# Reading a nanobody interface on a gene transfer agent protein

A lysine stands out from a stretch of helix rich in leucine, isoleucine and valine, a positive charge on a largely greasy surface. It belongs to our target, a gene transfer agent family protein from Acuticoccus, and the binder facing it is a 115-residue nanobody. Every structure and outcome here comes from computer prediction, and none has been tested in the lab.

The target, possibly one domain of the full protein: MKHFFGDGEYEFALTLSLIEEIERQTDLGLPSLARSLLADSWRARDVKTILRLSLVGGGLDPERATSIIEAYMLPTGLTKCALIALVTLSDLMGAVDDDDTEEVPA

The starting nanobody: QVQLVESGGGLVQAGGSLRLSCAASGFTISGALMYWYRQAPGKEREWVAAILARNGVTEYADSVKGRFTISRDNAKNTVYLQMNSLKPEDTAVYYCYVFIGGRYWGQGTQVTVSA

Modelled complex:
């Protein structure tokens, strides 16, 4: 999913290997991260990790992703960054929690 | 059981305004991430806006930024989309969508913007 972030519009997406790297760096599973974001009870370093690796998954090279996050995360606002992280995880995970999931295309 | 019911769609002239509503039942929106999506004829469904109802933080697709406003009323368990400065390219079926661990869609409401 694309979001305007800092100086332009970027794709935020994750591959399986990038999901595994998020879990390694945060020491948390994706459902736990999603729950913390839904509850507005997150750590800034986890939001940073999710966004940085999501930019890599969207096609940015890792050095560029790091530079963008370090330059723009605070000016964007941490609560907005947490929302973008949550949107990225929810888009990926579909059935991430303990509720049944139903998808109805129009 | 989660249900989302959209309303407020209709026919409007370009430059006009509409306000969509999404009444939620089966969950409390304050624990959820709420969205609007739209689908124009012959096109893929596209994201329009999102709000985390707990704190009211919002995000928008670039195509609607500055014209559309997503909001919520936690007491009424309802999400809104205020659409201003409407264009013919805004013509679509608008869907309410929720992430609350699972993913759920409303039935949609038609918005038609005439030139």
């Amino acid at each position: 999913m694309k979001h305007f972030f800092g100086d332009g519009e970027y794709e935020f997406a994750l591959t399986l290997s990038l999901i595994e790297e998020i879990e390694r760096q945060t020491d948390l599973g994706l459902p736990s991260l999603a729950r913390s974001l839904l509850a507005d009870s997150w750590r800034a370093r986890d939001v940073k990790t999710i966004l940085r690796l999501s930019l890599v998954g969207g096609g940015l090279d890792p050095e560029r992703a790091t530079s963008i996050i370090e330059a723009y995360m605070l000016p964007t606002g941490l609560t907005k960054c947490a929302l973008i992280a949550l949107v990225t995880l929810s888009d990926l995970m579909g059935a991430v929690d303990d509720d049944d999931t139903e998808e109805v295309p129009a | 059981q989660v249900q989302l019911v959209e309303s407020g769609g209709g026919l409007v002239q370009a430059g006009g305004s509409l306000r969509l509503s999404c009444a939620a039942s089966g969950f409390t929106i304050s624990g959820a991430l709420m969205y609007w999506y739209r689908q124009a004829p012959g096109k893929e469904r596209e994201w329009v806006a999102a709000i985390l109802a707990r704190n009211g933080v919002t995000e928008y697709a670039d195509s609607v930024k500055g014209r559309f406003t997503i909001s919520r009323d936690n007491a009424k368990n309802t999400v809104y989309l205020q659409m201003n400065s409407l264009k013919p390219e805004d013509t679509a079926v608008y869907y309410c969508y929720v992430f609350i661990g699972g993913r759920y869609w409303g039935q949609g409401t038609q918005v038609t913007v005439s030139a």

Residues are numbered sequentially along each chain, not by an antibody scheme. Each trial makes substitutions in the baseline, the best nanobody so far, and is compared with it.

1. V57, in the nanobody's CDR2, rests against the target's T79, K80 and L83. Which better describes the V57A variant: a stronger binder than the baseline, or a weaker one? A far weaker one, by prediction. The variant finds no reliable placement on the target. Alanine lacks valine's two methyl branches, so it probably leaves a gap against the helix. The starting design remains the baseline.

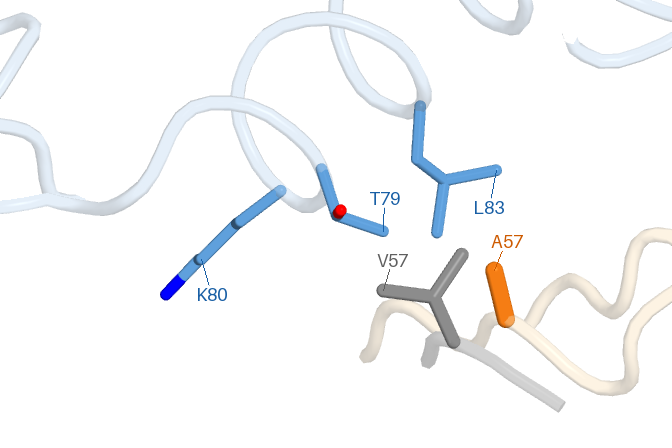
V57A beside the target's T79, K80 and L83, with the old side chain in gray, the new one in orange and target residues in blue. Dashes in these pictures mark polar contacts in a single prediction; a bond that most other predictions lack is treated as absent in the text.

2. T58 in CDR2 hydrogen-bonds through its backbone to the target's K80, and R103 in CDR3 lies against the target's G94. How do T58W and R103Y together change binding? They are predicted to erode it, and both are dropped. The modelled complex is too uncertain to read contacts from. Either bulky ring could be hard to accommodate, but this trial cannot say which.

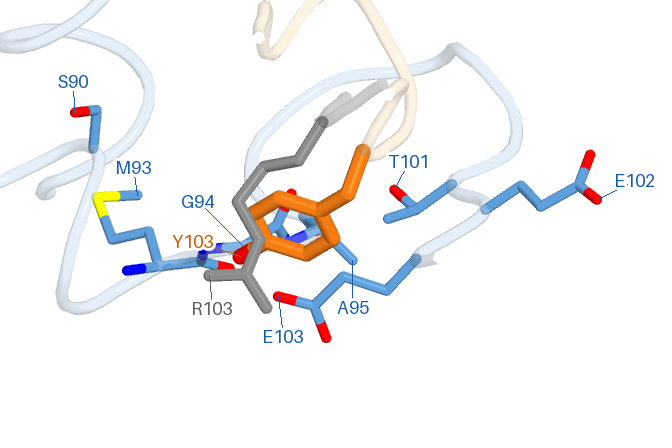
R103Y, laid onto the earlier design's pose, near the target's M93, G94 and A95.

3. L52 in CDR2 makes a hydrophobic contact with the target's L38. What's the verdict on L52Q? Favourable: predicted binding improves. Glutamine hydrogen-bonds to the target backbone at L37 and L38. Exposed backbone offers polar partners even where the side chains are greasy, which may explain the gain. L52Q joins the baseline.

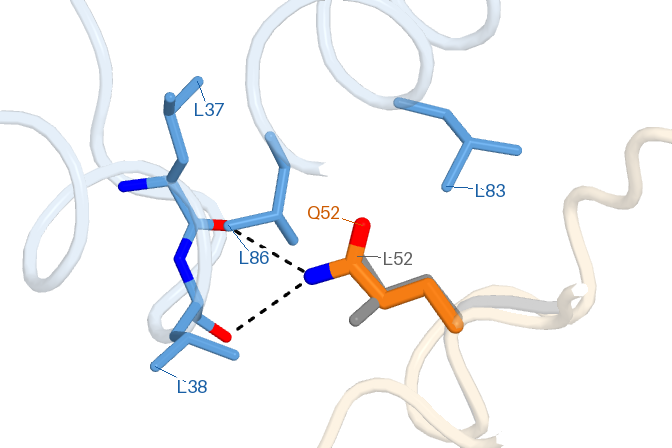
L52Q with the target's L37, L38, L83 and L86.

4. A50 in CDR2 only grazes the target's V87. In what direction, if any, would A50S move binding? Sharply downward in the prediction, so alanine stays. No dependable binding arrangement emerges. So faint a contact hardly explains a loss this large, though a hydroxyl may be costly to bury in nonpolar surroundings.

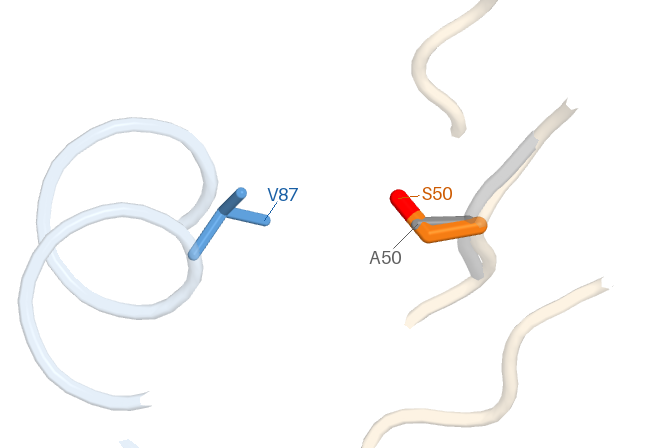
A50S, laid onto the earlier design's pose, opposite the target's V87.

5. Y35 in CDR1 forms a hydrogen bond with the target's S90. Does Y35M make this nanobody a better binder? Yes, the prediction says it does. The hydrogen bond goes, and methionine settles against the target's V87. A flexible, nonpolar chain plausibly fits this part of the helix well enough to outweigh the lost bond. The baseline now carries Y35M and L52Q.

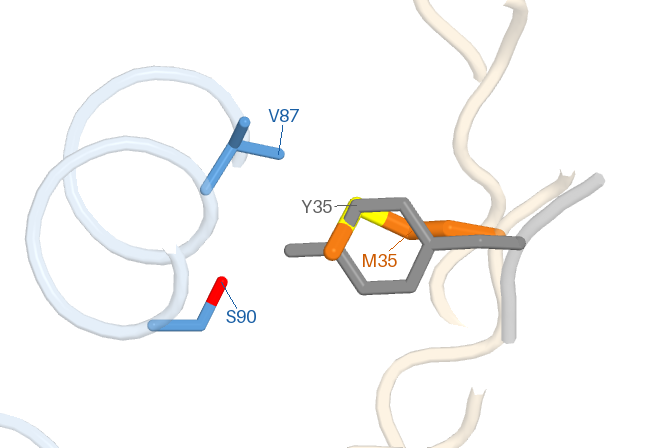
Y35M next to the target's V87 and S90.

6. The nanobody's Q52 bonds to the target backbone at L37 and L38, while its R103 still touches the target's G94. Is Q52L with R103N something I'd regret ordering? No, the pair is expected to improve binding. The restored leucine meets L38 again, and asparagine keeps the contact with G94. The contacts offer no clear reason for the gain, and neither substitution can claim it alone. Both are kept, so the baseline is now the starting design plus Y35M and R103N.

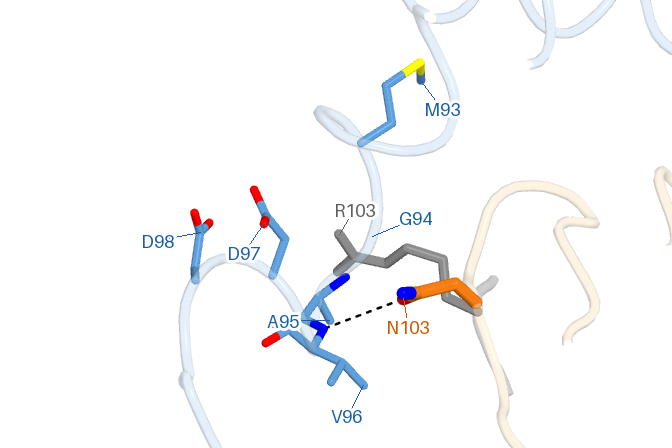
R103N beside the target's M93, G94, A95 and V96.

7. The nanobody's T58 holds the target's K80 through a backbone hydrogen bond. Is the T58I variant a stronger binder than the baseline, or a weaker one? The model makes it weaker. The backbone bond survives, so the contacts don't explain the decline. Perhaps threonine's small, polar side chain suits this spot better than a larger, greasy one. T58 is retained.

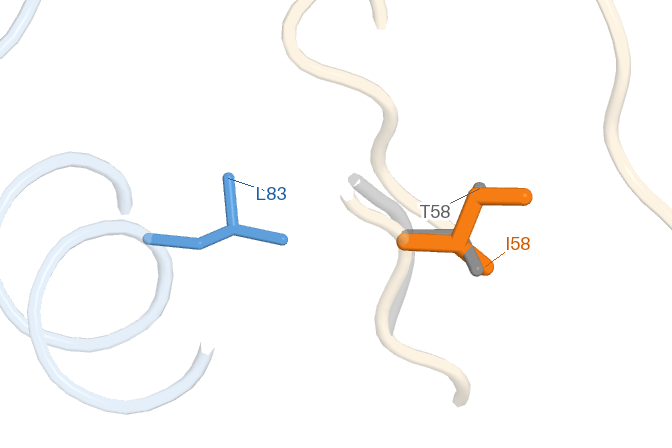
T58I near the target's L83.

8. In the current baseline, the nanobody's A50 just brushes the target's L83 and V87. What does A50F do to binding? It severely erodes predicted binding and is discarded. The ring does press against L83 and V87, but the nanobody moves. Its L52 trades the target's L38 for L83, and its R54 leaves the target's A39 and forms a salt bridge with D40. The ring likely needs more room than there is. Taken with the serine result, this suggests position 50 should be both small and nonpolar.

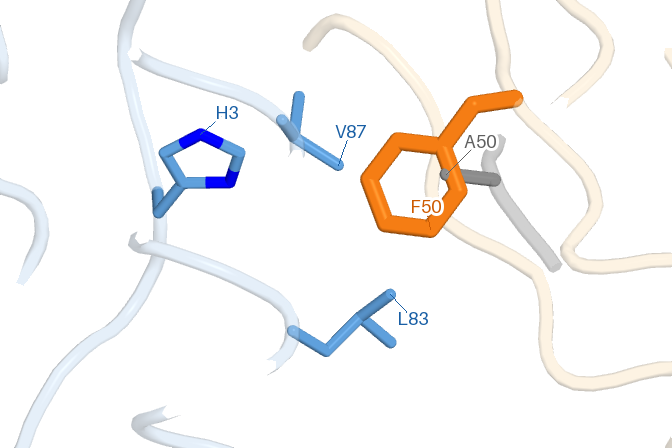
A50F with the target's H3, L83 and V87.

9. N55 in CDR2 hydrogen-bonds to the target's D40, and F99 in CDR3 nestles among the target's A34, L38, L86, S90 and M93. What's the verdict on N55D with F99G? Very unfavourable, with much weaker predicted binding. Neither new residue keeps a lasting hold on the target, and the nanobody slides, pulling its L52 off the target's L38. Aspartate may be repelled by D40, and glycine leaves nothing in the ring's place. Either could be responsible, and neither is kept.

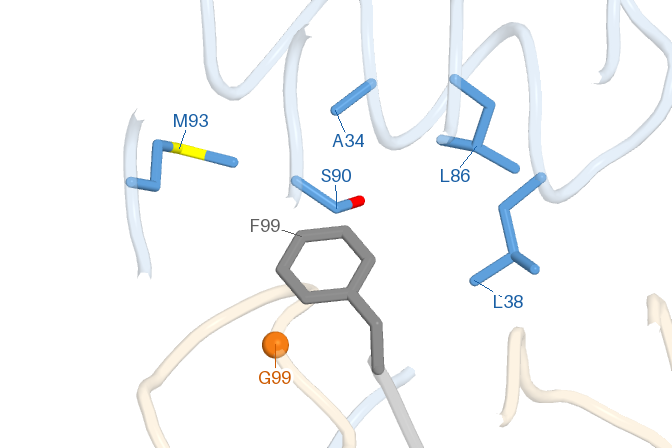
F99G among the target's A34, L38, L86, S90 and M93.

10. The ring of the nanobody's F99 reaches from the target's A34 and L38 across to L86, S90 and M93. Which way, if any, would F99I move binding? Steeply downward, as modelled. Of those partners, isoleucine keeps only S90, and the nanobody's N103 also loses the target's G94. With no other substitution to blame, it appears that being hydrophobic is not enough here: the patch seems to need a ring's reach and flat shape. F99 stays.

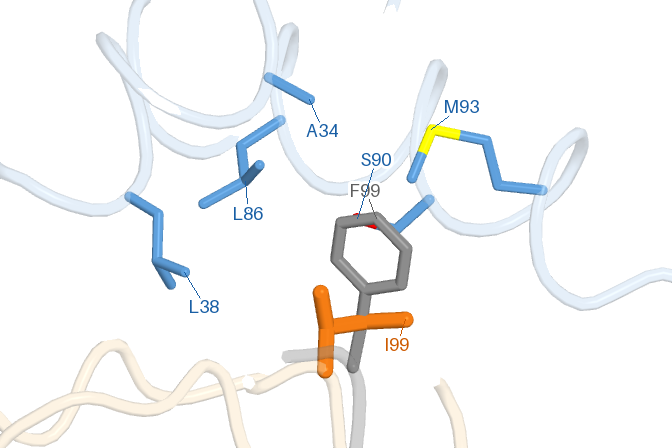
F99I facing the target's A34, L38, L86, S90 and M93.

11. In CDR3, F99 covers that same mostly hydrophobic patch and N103 touches the target's G94. Do F99E and N103Q make a better binder? No, a far worse one is predicted. Glutamate reaches only the target's S90, while glutamine touches M93 as well as G94. The nanobody repositions, losing the contact from its L52 to L38 and the bond from its N55 to D40. A charge in a greasy patch is a plausible cause, though glutamine's share is unknown. The baseline stands.

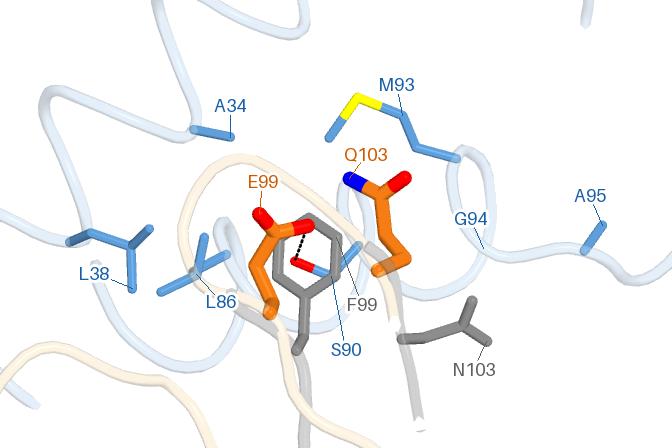
F99E and N103Q with the target's A34, L38, L86, S90, M93 and G94.

12. I100 in CDR3 lightly skims the target's L38, and the nanobody's N103 sits against the target's G94. Would I regret ordering I100L with N103Y? Probably, since computed binding gets worse. Leucine skims L38 much as isoleucine does. Tyrosine adds a contact with the target's M93, but the nanobody's L52 loses L38. The added contact may not make up for the lost one. The two substitutions can't be judged separately, and both are set aside.

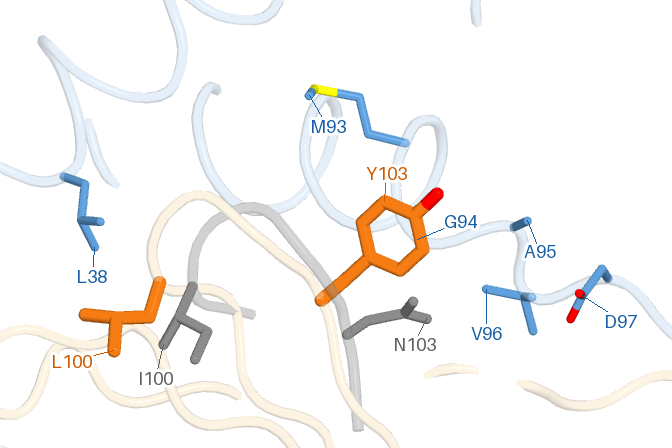
N103Y and I100L near the target's L38, M93, G94 and A95.

13. The nanobody's V57 now leans on the target's T79 and L83. Which better describes V57H: stronger than the baseline, or weaker? Weaker, according to the prediction. Histidine keeps T79 but loses L83, and the nanobody settles differently, giving up the backbone bond from its T58 to K80 and the contact from its L52 to L38. Both a smaller residue and a larger, more polar one have fared worse here, so valine's compact, greasy shape seems to matter. V57 remains.

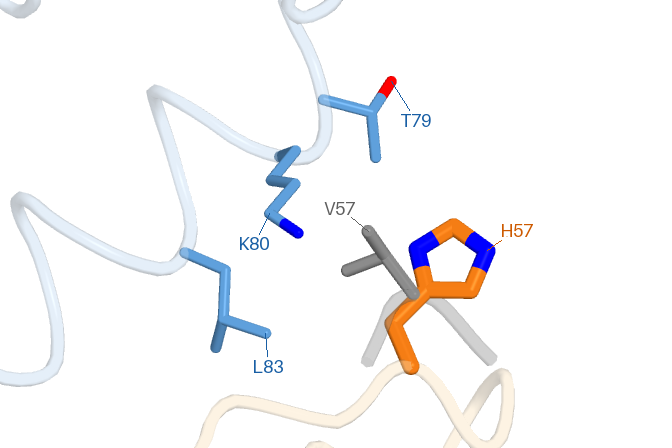
V57H beside the target's T79, K80 and L83.

14. R54 in CDR2 hydrogen-bonds to the target backbone at L38 and touches A39, while the nanobody's F99 fills its usual patch. How do R54K and F99Y change binding? They lower it in the model and are not adopted. Lysine bonds to the backbone of A39 instead, and tyrosine keeps all of phenylalanine's partners. That preserved ring may be why the loss is milder than in the earlier F99 variants. The cost could come from the altered backbone bond, the added hydroxyl, or both.

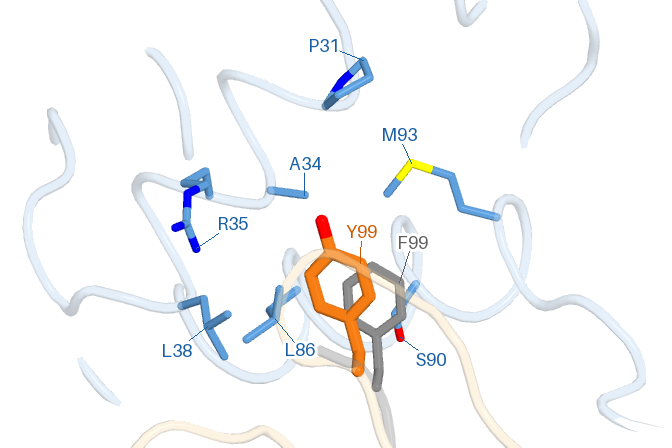
F99Y with the target's A34, L38, L86, S90 and M93.

15. The nanobody's R54 engages the target's L38 and A39, and its F99 also meets L38, along with A34, L86, S90 and M93. What's the verdict on R54Y with F99M? Strongly unfavourable, with predicted binding far weaker. Tyrosine touches and hydrogen-bonds to the target's D40, while the nanobody's N55 loses its own bond there. Methionine keeps L86, S90 and M93 but misses A34 and L38. The nanobody's L52 also comes away from L38, and this broad retreat from one residue may explain the drop. The baseline is unchanged.

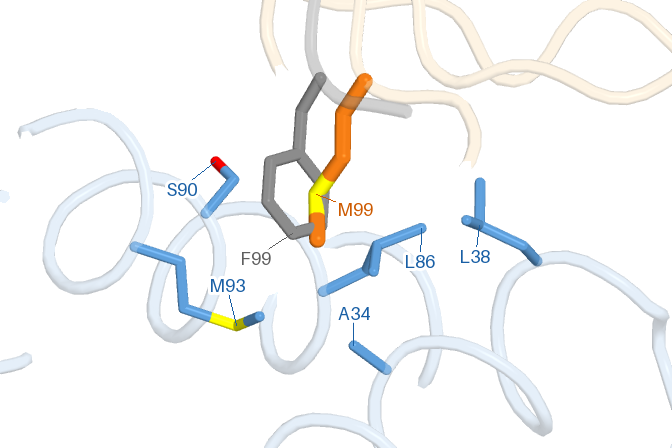
F99M among the target's A34, L38, L86, S90 and M93.

16. The nanobody's L52 lies against the target's L38. In what direction, if any, would L52I move binding? Downward, by prediction, so leucine stays. Isoleucine branches closer to the backbone and meets the target's L83 and L86 instead. Leucine and glutamine, which have each served in a baseline, both engage L38, so reaching that residue may matter more than being hydrophobic.

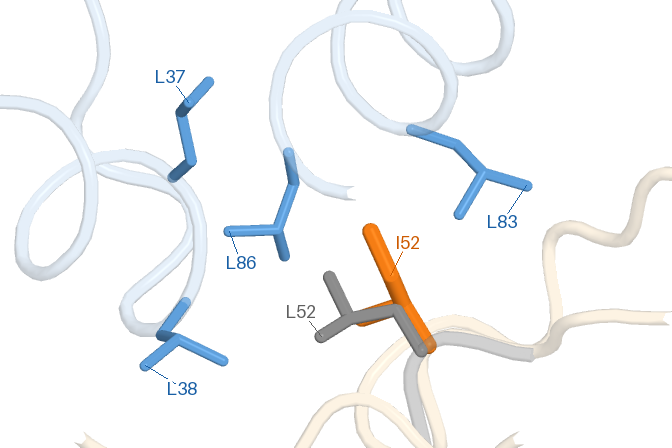
L52I with the target's L37, L38, L83 and L86.

17. G101 in CDR3 makes only glancing contact with the target's L38 and M93. Does G101R make a better binder? No, the computed result is worse, and glycine is kept. Arginine finds no consistent partner on the target. The contacts explain little, but glycine may allow a turn in the loop that other residues make less easily.

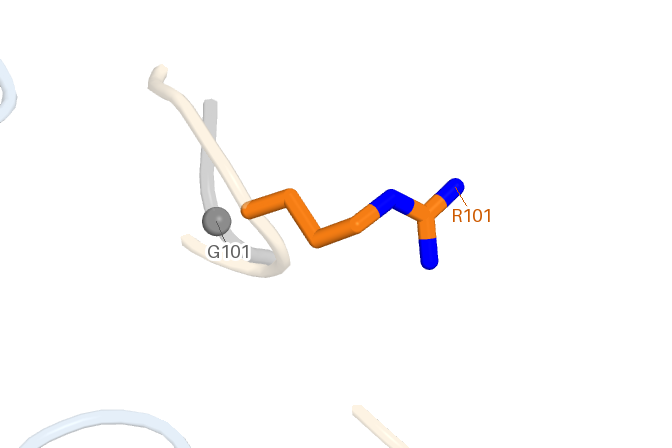
G101R, with no target residue close enough to be drawn.

The best design overall is the one from trial 6. It differs from the start only by Y35M and R103N, its modelled interface is confident, and it is predicted to bind far better than the starting nanobody.

Its sequence: QVQLVESGGGLVQAGGSLRLSCAASGFTISGALMMWYRQAPGKEREWVAAILARNGVTEYADSVKGRFTISRDNAKNTVYLQMNSLKPEDTAVYYCYVFIGGNYWGQGTQVTVSA

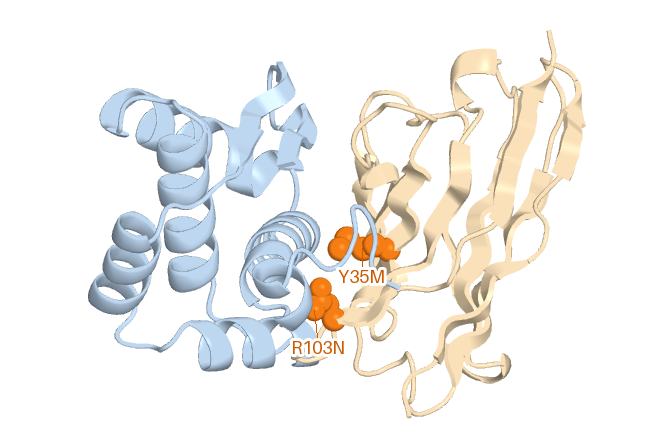
The whole final complex, with the target in pale blue, the nanobody in pale orange and the side chains that differ from the start as orange spheres.

So what does this target want? The predictions favor shape-matched hydrophobic side chains against its helices. On the nanobody, that means phenylalanine at 99 to span the target's A34, L38, L86, S90 and M93, and valine at 57 against T79 and L83. It also means methionine at 35 against V87, next to the nanobody's untested L33, and a small, nonpolar alanine at 50. Position 52 does best with a side chain that reaches the target's L38, whether leucine by packing or glutamine by bonding to the backbone.

Around that core, the best design keeps a polar rim. Its R54 bonds to the target backbone at L38, its N55 bonds to D40, and its N103 lies against G94, although none of these positions was changed on its own. The target's lysine, K80, is held by the nanobody's T58 backbone and a salt bridge from E59.

The predictions argue against losing the ring at 99, making 50 bulky or polar, and shrinking 57 or giving it a polar ring. They also disfavor isoleucine at 52 or 58 and arginine in place of G101. Be wary, too, of any new contact that costs the nanobody its hold on the target's L38, a loss that recurs among the variants predicted to bind more weakly.